# Side-chain swaps in an antibody Fv against a DUF2171 domain-containing protein

The target is a DUF2171 domain-containing protein from a Caldilineaceae bacterium.

Target sequence: MDTLDDGHSPSTLMESGILPIADPMVTGVRLQRGMLVLDQDELVVGHVAALVVTHNAHVTTHFLLHEEHQSHYRRCPVELIKAVVAGRIQLRIVREKVQNLPLWHSNE

Starting Fv, with VH and VL each numbered sequentially: VH: QVQLQQSGAELVRAGSSVKMSCKASGYTFKDSTVNWVKQRPGQGLEWIGYIILSKGLTSYNEKFKGKTTLTVDRSSSTAYMQLRSLTSEDAAVYFCARKDYSSRGGSYKYTESWGQGTTLTVSS VL: DIQMTQTTSSLSASLGDRVTISCRASQDVENQLNWYQQKPDGTVKLLIYYADKLASGVPSRFSGSGSGTDYSLTISNLEHEDIATYFCQQRYYPTKTFGGGTKLEIK

The predicted pose of the binder on its target:
Amino acid sequence: MDTLDDGHSPSTLMESGILPIADPMVTGVRLQRGMLVLDQDELVVGHVAALVVTHNAHVTTHFLLHEEHQSHYRRCPVELIKAVVAGRIQLRIVREKVQNLPLWHSNE
Amino acid sequence: QVQLQQSGAELVRAGSSVKMSCKASGYTFKDSTVNWVKQRPGQGLEWIGYIILSKGLTSYNEKFKGKTTLTVDRSSSTAYMQLRSLTSEDAAVYFCARKDYSSRGGSYKYTESWGQGTTLTVSS
Amino acid sequence: DIQMTQTTSSLSASLGDRVTISCRASQDVENQLNWYQQKPDGTVKLLIYYADKLASGVPSRFSGSGSGTDYSLTISNLEHEDIATYFCQQRYYPTKTFGGGTKLEIK
Repeated sequence: MDTLDDGHSPSTLMESGILPIADPMVTGVRLQRGMLVLDQDELVVGHVAALVVTHNAHVTTHFLLHEEHQSHYRRCPVELIKAVVAGRIQLRIVREKVQNLPLWHSNE
Repeated sequence: QVQLQQSGAELVRAGSSVKMSCKASGYTFKDSTVNWVKQRPGQGLEWIGYIILSKGLTSYNEKFKGKTTLTVDRSSSTAYMQLRSLTSEDAAVYFCARKDYSSRGGSYKYTESWGQGTTLTVSS
Repeated sequence: DIQMTQTTSSLSASLGDRVTISCRASQDVENQLNWYQQKPDGTVKLLIYYADKLASGVPSRFSGSGSGTDYSLTISNLEHEDIATYFCQQRYYPTKTFGGGTKLEIK
């Protein structure tokens, strides 16, 4: 798995990662590749393509979001996760705001 | 323009099942979500659950999990709700509501359209 | 489940009046609070979403306010077409709970 470097600390792409305890609706949840991602209104955004985990593989900071009907990926900070219900991620933002998230590029 | 057409009124014997429909016409947004709502005579609104049209995935109010099944036929843009083991408590008007996202000129617009309701009467 | 309370079950007002309908949530719903209008013929439409955002096609004499657990719908300059029952609904928690409704009559 390639190491992702965002200019602050080294990170690794993983197929799963545990969210930090930050919100009662997301406490202790394990994120996995393939999970459906919904916006604030529970409308489809896309799915989790990978988890971005810090160098020692202990802290999940982002996930790579594969938007529905798109060929690119975006970096989504885990702080934007409102809840995980029935294996589905709900974001704190509406679908329109997802296009403001940074695109992810694999060493291009 | 979204138009929601719900199936007609039903008179059904207690103990049996009924399946009602909610069809969108005019266009389809594959990412739309259809919510279902119950209203007993003279009473308020009660949320049953939703189904994501493109995925067939559901979320239920726990009160209705043993009573209802939500499904979708994506080829016809039709959502269905089945109620089983009918009792007099199930006699109500049932609404569907389609939630969608619309973006025009860079502004986000949340839209919601309601069907006309399907009346269910339950006989002994 | 979150309980949504509309303490006033019915109210009566005159044309041109300003009325306020209250809705209290049993827990913080983070402004994910909708208001709906149900006309006497049974038709339902969305008026307000996210506590204070006006839905498309809804007259500006309708407004929403509040935060946390306390929310209000205000109708200014009442018109005859405003005869309806008004429901709040929270959508923050998984079960999207409605309030009991407030029936508005115009004398």

All structures and outcomes described here come from computation, and none has been measured in an experiment.

## VH K55P

Proline in place of VH K55, in CDR-H2, ranks far worse than the starting design. The lysine lies against target L36 and V44 and forms a salt bridge with target E68. Proline has neither its reach nor its charge, but the mutant cannot be placed reliably on the target, so the cause remains uncertain.

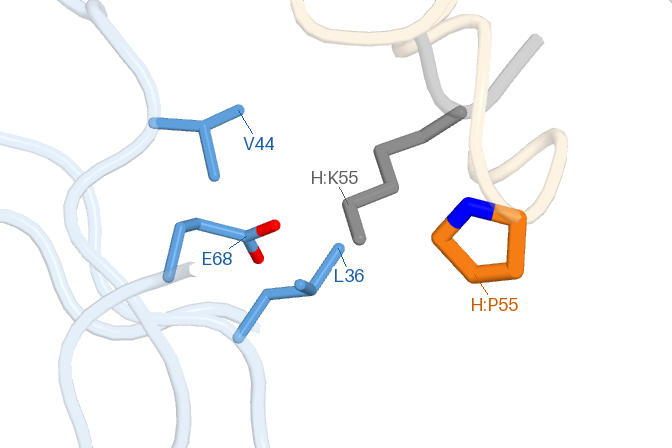
VH K55P near target L36, V44 and E68, with the old side chain in gray, the new one in orange and target residues in blue. These views use one predicted model apiece and draw its polar contacts as dashes; the text follows the consensus of the predictions, so the two can differ.

## VH T58P

The CDR-H2 swap VH T58P ranks better, and this mutant becomes the incumbent, the design on which further swaps are made and judged. The backbone hydrogen bond to target R88 persists. Elsewhere, VH K99 and VL R91 gain salt bridges to target E42, while VH Y50 loses its hydrogen bond to that residue and some packing against target V44 disappears. Proline may stiffen the backbone and subtly reseat the Fv.

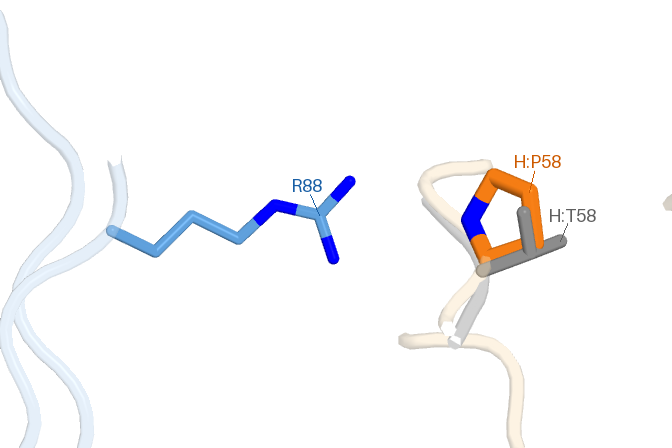
VH T58P beside target R88.

## VH Y108R

With VH Y108R in CDR-H3, computed binding goes up, and the swap is kept. In the incumbent, the tyrosine only rests against target E96. Arginine forms salt bridges with target D39, D41 and E96 and lies along target V94. Matching this acidic cluster appears to outweigh the nearby positive charge of target R95 and the loss of the bridge between VH K99 and target E42.

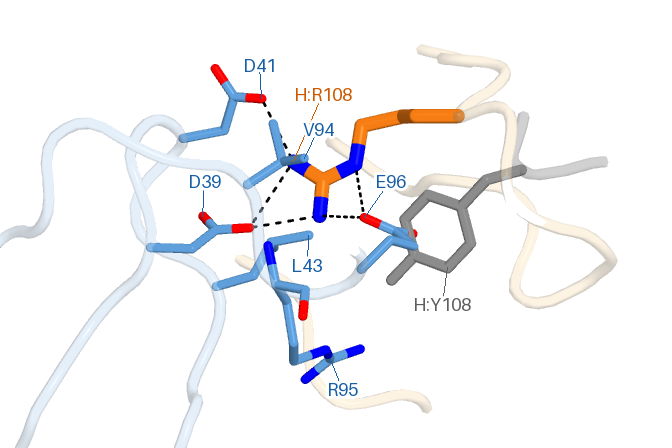
VH Y108R among target D39, D41, V94, R95 and E96.

## VH P58H and VL R91L

A mutant combining VH P58H in CDR-H2 with VL R91L in CDR-L3 ranks worse than the incumbent. Histidine keeps the backbone hydrogen bond to target R88, whereas leucine gives up the salt bridge to target E42. Removing the proline may also loosen CDR-H2, so the decline cannot be assigned to either swap alone.

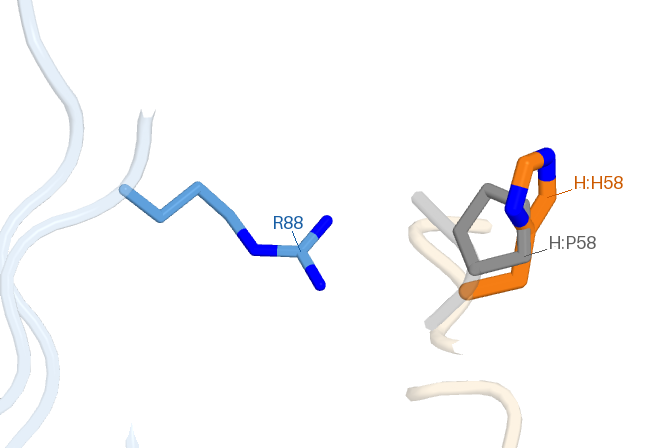
VH P58H beside target R88.

## VH K99R

Computed binding stays about level with VH K99R in CDR-H3. The incumbent's lysine has no persistent partner, while arginine reaches target E42. The new salt bridge may add little because VL R91 and VL K96 already pair with that carboxylate.

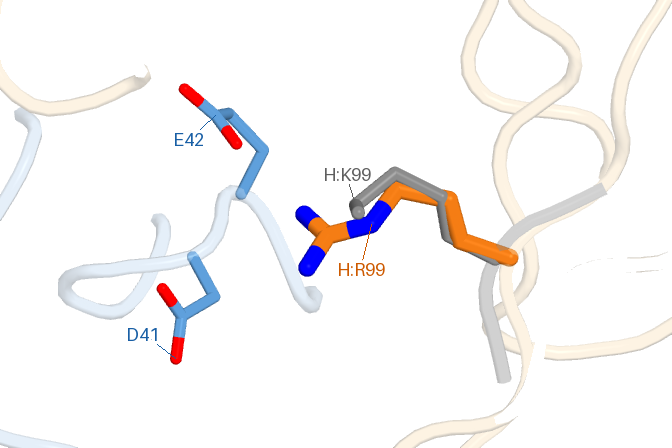
VH K99R near target D41 and E42.

## VH G106R

The CDR-H3 mutant VH G106R ranks about the same as the incumbent. Neither residue engages the target consistently, which suggests that extra positive charge in this loop is of little use without a partner.

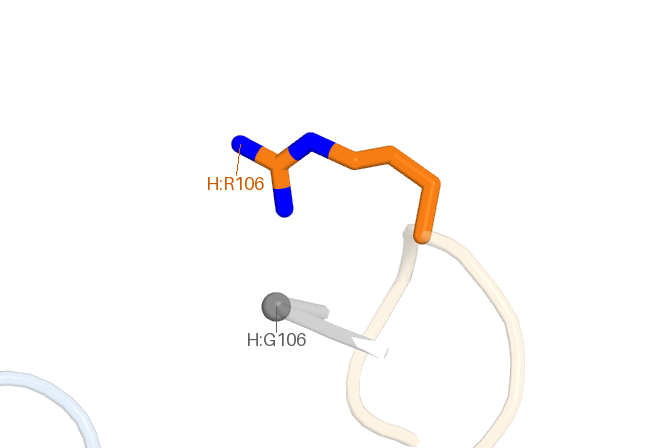
VH G106R, with the old binder overlaid on the new pose and no target residue near enough to draw.

## VH R108A and VL Q32H

When VH R108A in CDR-H3 accompanies VL Q32H in CDR-L1, the Fv is predicted to bind far more weakly. Alanine loses the salt bridges to target D39, D41 and E96 and the packing against target V94. Histidine, like the glutamine before it, only grazes target Q40 and K82. The contacts point toward the missing arginine, although this mutant does not separate the swaps.

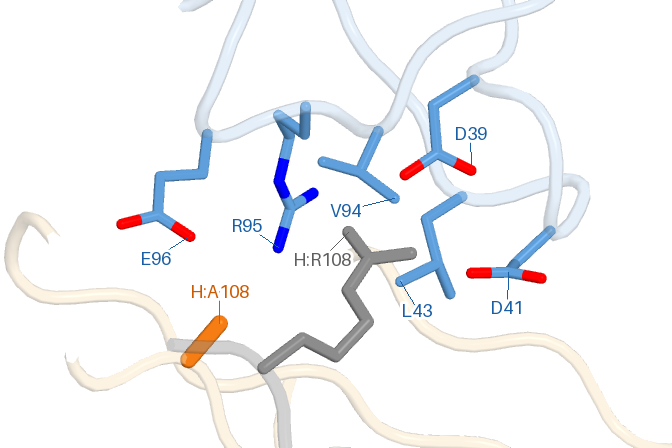
VH R108A facing target D39, D41, V94 and E96.

## VL Y92Q

VL Y92Q, in CDR-L3, leaves the ranking essentially unchanged. Glutamine preserves the packing and backbone hydrogen bond with target K82 and adds a side-chain hydrogen bond to it, but loses the tyrosine's contact with target M25. The polar gain may offset the nonpolar loss.

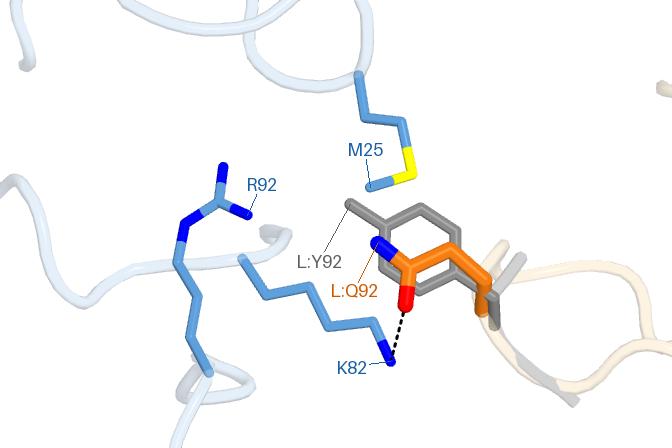
VL Y92Q with target M25, K82 and R92.

## VH S32Y

Swapping VH S32 for tyrosine in CDR-H1 makes little difference to computed binding. Serine has no lasting contact, and even the much larger ring only brushes target L43, probably burying too little surface to matter.

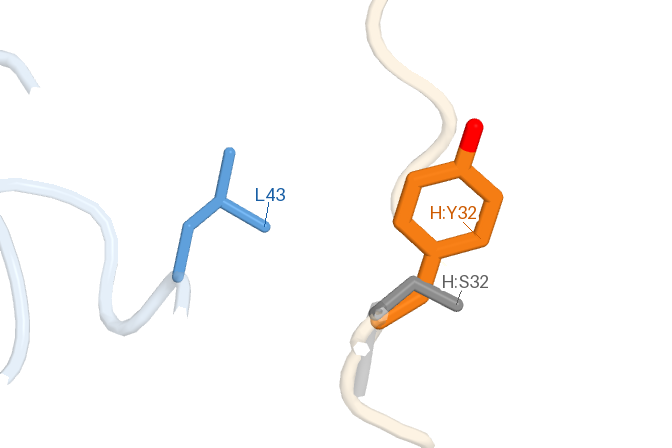
VH S32Y near target L43.

## VH S59N

VH S59N, in CDR-H2, ranks on a par with the incumbent. Serine skims target V85 and R88, and asparagine merely extends this faint contact to target A86. A modest polar side chain seems to fit here without contributing much.

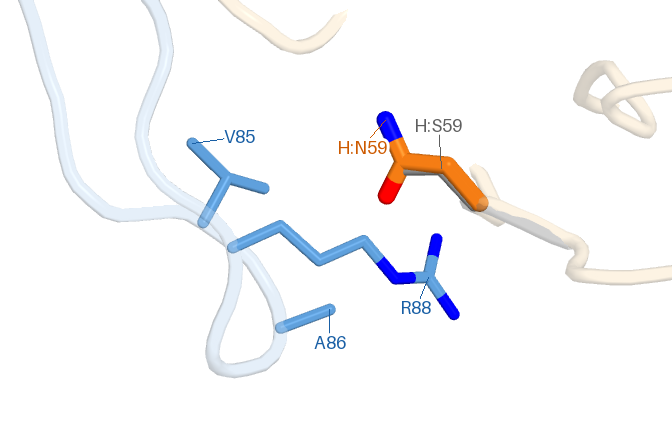
VH S59N alongside target V85, A86 and R88.

## VH R108S

Computed binding goes down with VH R108S in CDR-H3. Serine retains only a glancing contact with target E96, without the salt bridges or the packing against target V94. Because this swap is made alone, it isolates the value of the arginine and supports the inference that the acidic cluster favors a long, positive side chain.

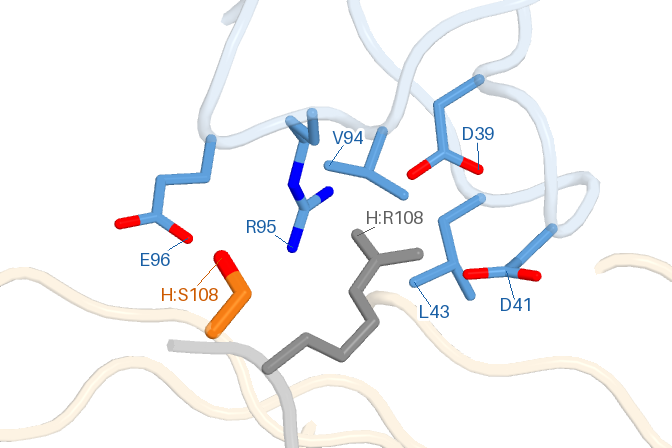
VH R108S facing target D39, D41, V94 and E96.

## VL R91H

The CDR-L3 mutant VL R91H is predicted to bind about as tightly as the incumbent. Histidine loses the salt bridge to target E42 and sits at the fringe of target D41 and K82. That bridge therefore seems dispensable, and its loss alone is unlikely to explain the earlier decline with VH P58H and VL R91L.

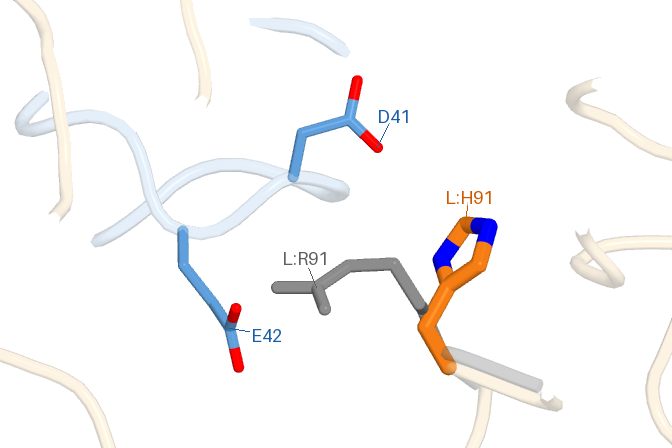
VL R91H near target D41 and E42.

## VH T33S

The ranking holds steady with VH T33S in CDR-H1. Threonine scarcely reaches target E42 and serine has no regular contact, so the deleted methyl group apparently does little at the interface.

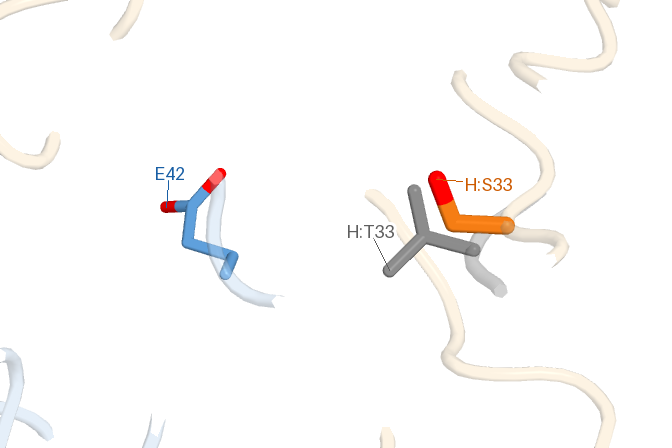
VH T33S near target E42.

## VH S59R

Arginine in place of VH S59, in CDR-H2, sends computed binding sharply down. It settles against target V85, which serine only skims, so the direct contacts do not explain the drop. Since asparagine is tolerated, arginine's greater bulk or its charge near target R88 may be responsible.

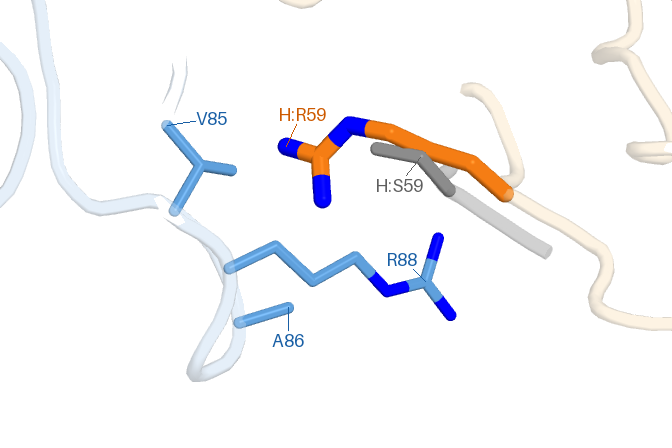
VH S59R alongside target V85, A86 and R88.

## VL P94D

The CDR-L3 mutant VL P94D ranks worse. Both proline and aspartate lie against target V85. A carboxylate is a poor match for that nonpolar side chain, and the loop may also miss the constraint of the proline ring.

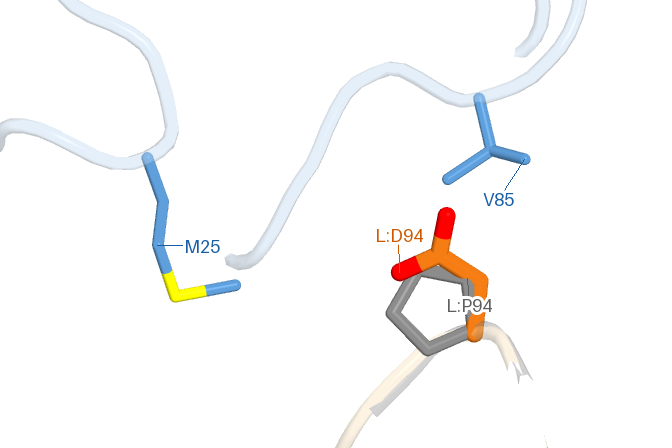
VL P94D with target M25 and V85.

## VL P94L

With VL P94L, the Fv is predicted to bind more weakly. Leucine maintains the contact with target V85, so no lost interaction accounts for the result. As both a charged and a nonpolar replacement fall short, proline's effect on the shape of CDR-L3 is the likelier shared explanation.

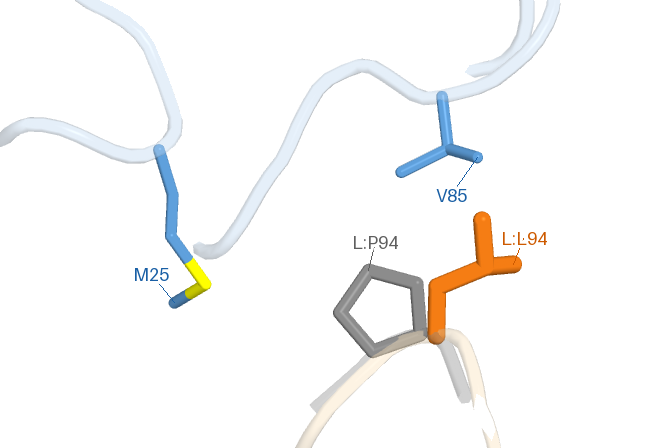
VL P94L with target M25 and V85.

## VH Y50F

No appreciable change in rank follows VH Y50F in CDR-H2. Either ring rests against target E42. The tyrosine's hydrogen bond to that residue is already absent in the incumbent, which may be why its hydroxyl is expendable.

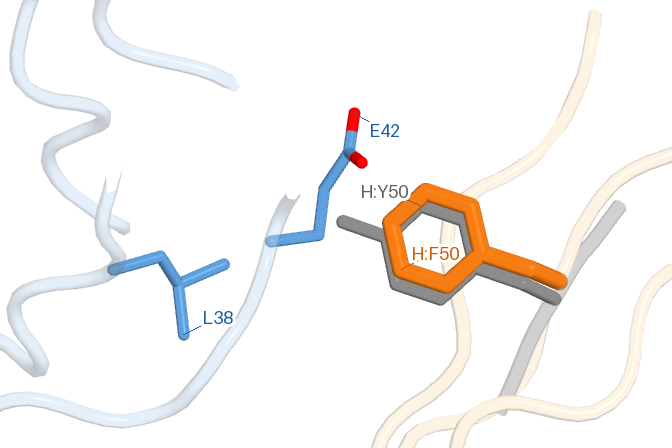
VH Y50F beside target L38 and E42.

## VH Y101I and VH Y110I

The CDR-H3 double mutant VH Y101I and VH Y110I is predicted to bind more tightly and becomes the incumbent. VH I101 keeps the tyrosine's contact with target L43 and also meets target D41, from which VH I110 largely withdraws. VH K99 gains a hydrogen bond to the backbone of target D41 and regains its salt bridge with target E42. VH R108 is no longer close to target R95, and VL Q32 recovers a hydrogen bond to target K82. The smaller side chains may let the loop settle more favorably, but neither swap can be credited alone.

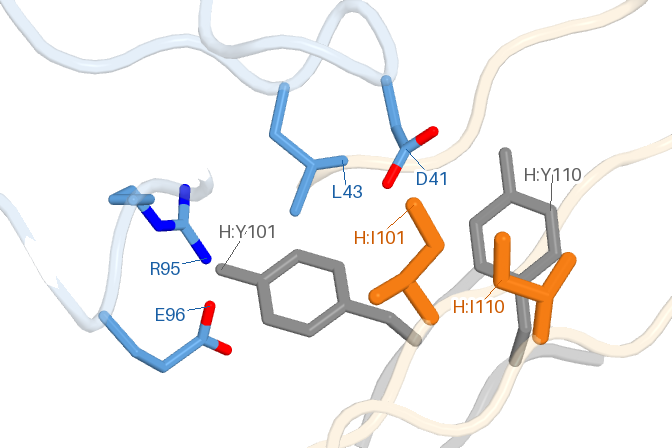
VH Y101I and VH Y110I with target D41, L43, R95 and E96.

## The final design and what the target favors

The best design overall carries VH T58P, Y101I, Y108R and Y110I. It ranks far better than the starting Fv, and its interface is predicted with confidence.

Final sequence: VH: QVQLQQSGAELVRAGSSVKMSCKASGYTFKDSTVNWVKQRPGQGLEWIGYIILSKGLPSYNEKFKGKTTLTVDRSSSTAYMQLRSLTSEDAAVYFCARKDISSRGGSRKITESWGQGTTLTVSS VL: DIQMTQTTSSLSASLGDRVTISCRASQDVENQLNWYQQKPDGTVKLLIYYADKLASGVPSRFSGSGSGTDYSLTISNLEHEDIATYFCQQRYYPTKTFGGGTKLEIK

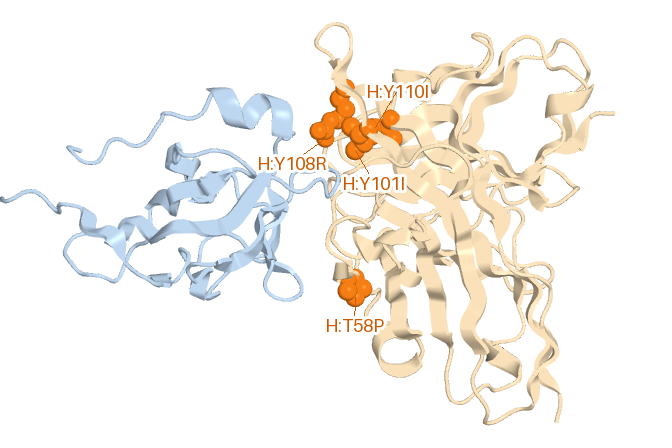
The whole final complex, with the target in pale blue, the Fv in pale orange and the side chains that differ from the start as orange spheres.

The predictions favor positive charge placed where it can reach the target's acidic loops. The clearest case is arginine at VH 108, which spans target D39, D41 and E96 and outranks both tyrosine and serine. In the final model, VH K99, VL R91 and VL K96 surround target E42, although adding or removing a single bridge there can leave the ranking unchanged. VH K55 pairs with target E68, and the acidic VH D31 with target R95.

Around these charges, the predictions favor proline at VH 58 and VL 94, probably for backbone shape, and isoleucines at VH 101 and 110 taken together. VH 50 accepts tyrosine or phenylalanine, and VL 92 can engage target K82 with tyrosine or glutamine. Larger side chains that scarcely reach the target, as at VH 32 and 106, bring no predicted gain. The changes the predictions argue against are shortening VH R108, replacing VL P94, and introducing proline at VH 55 or arginine at VH 59.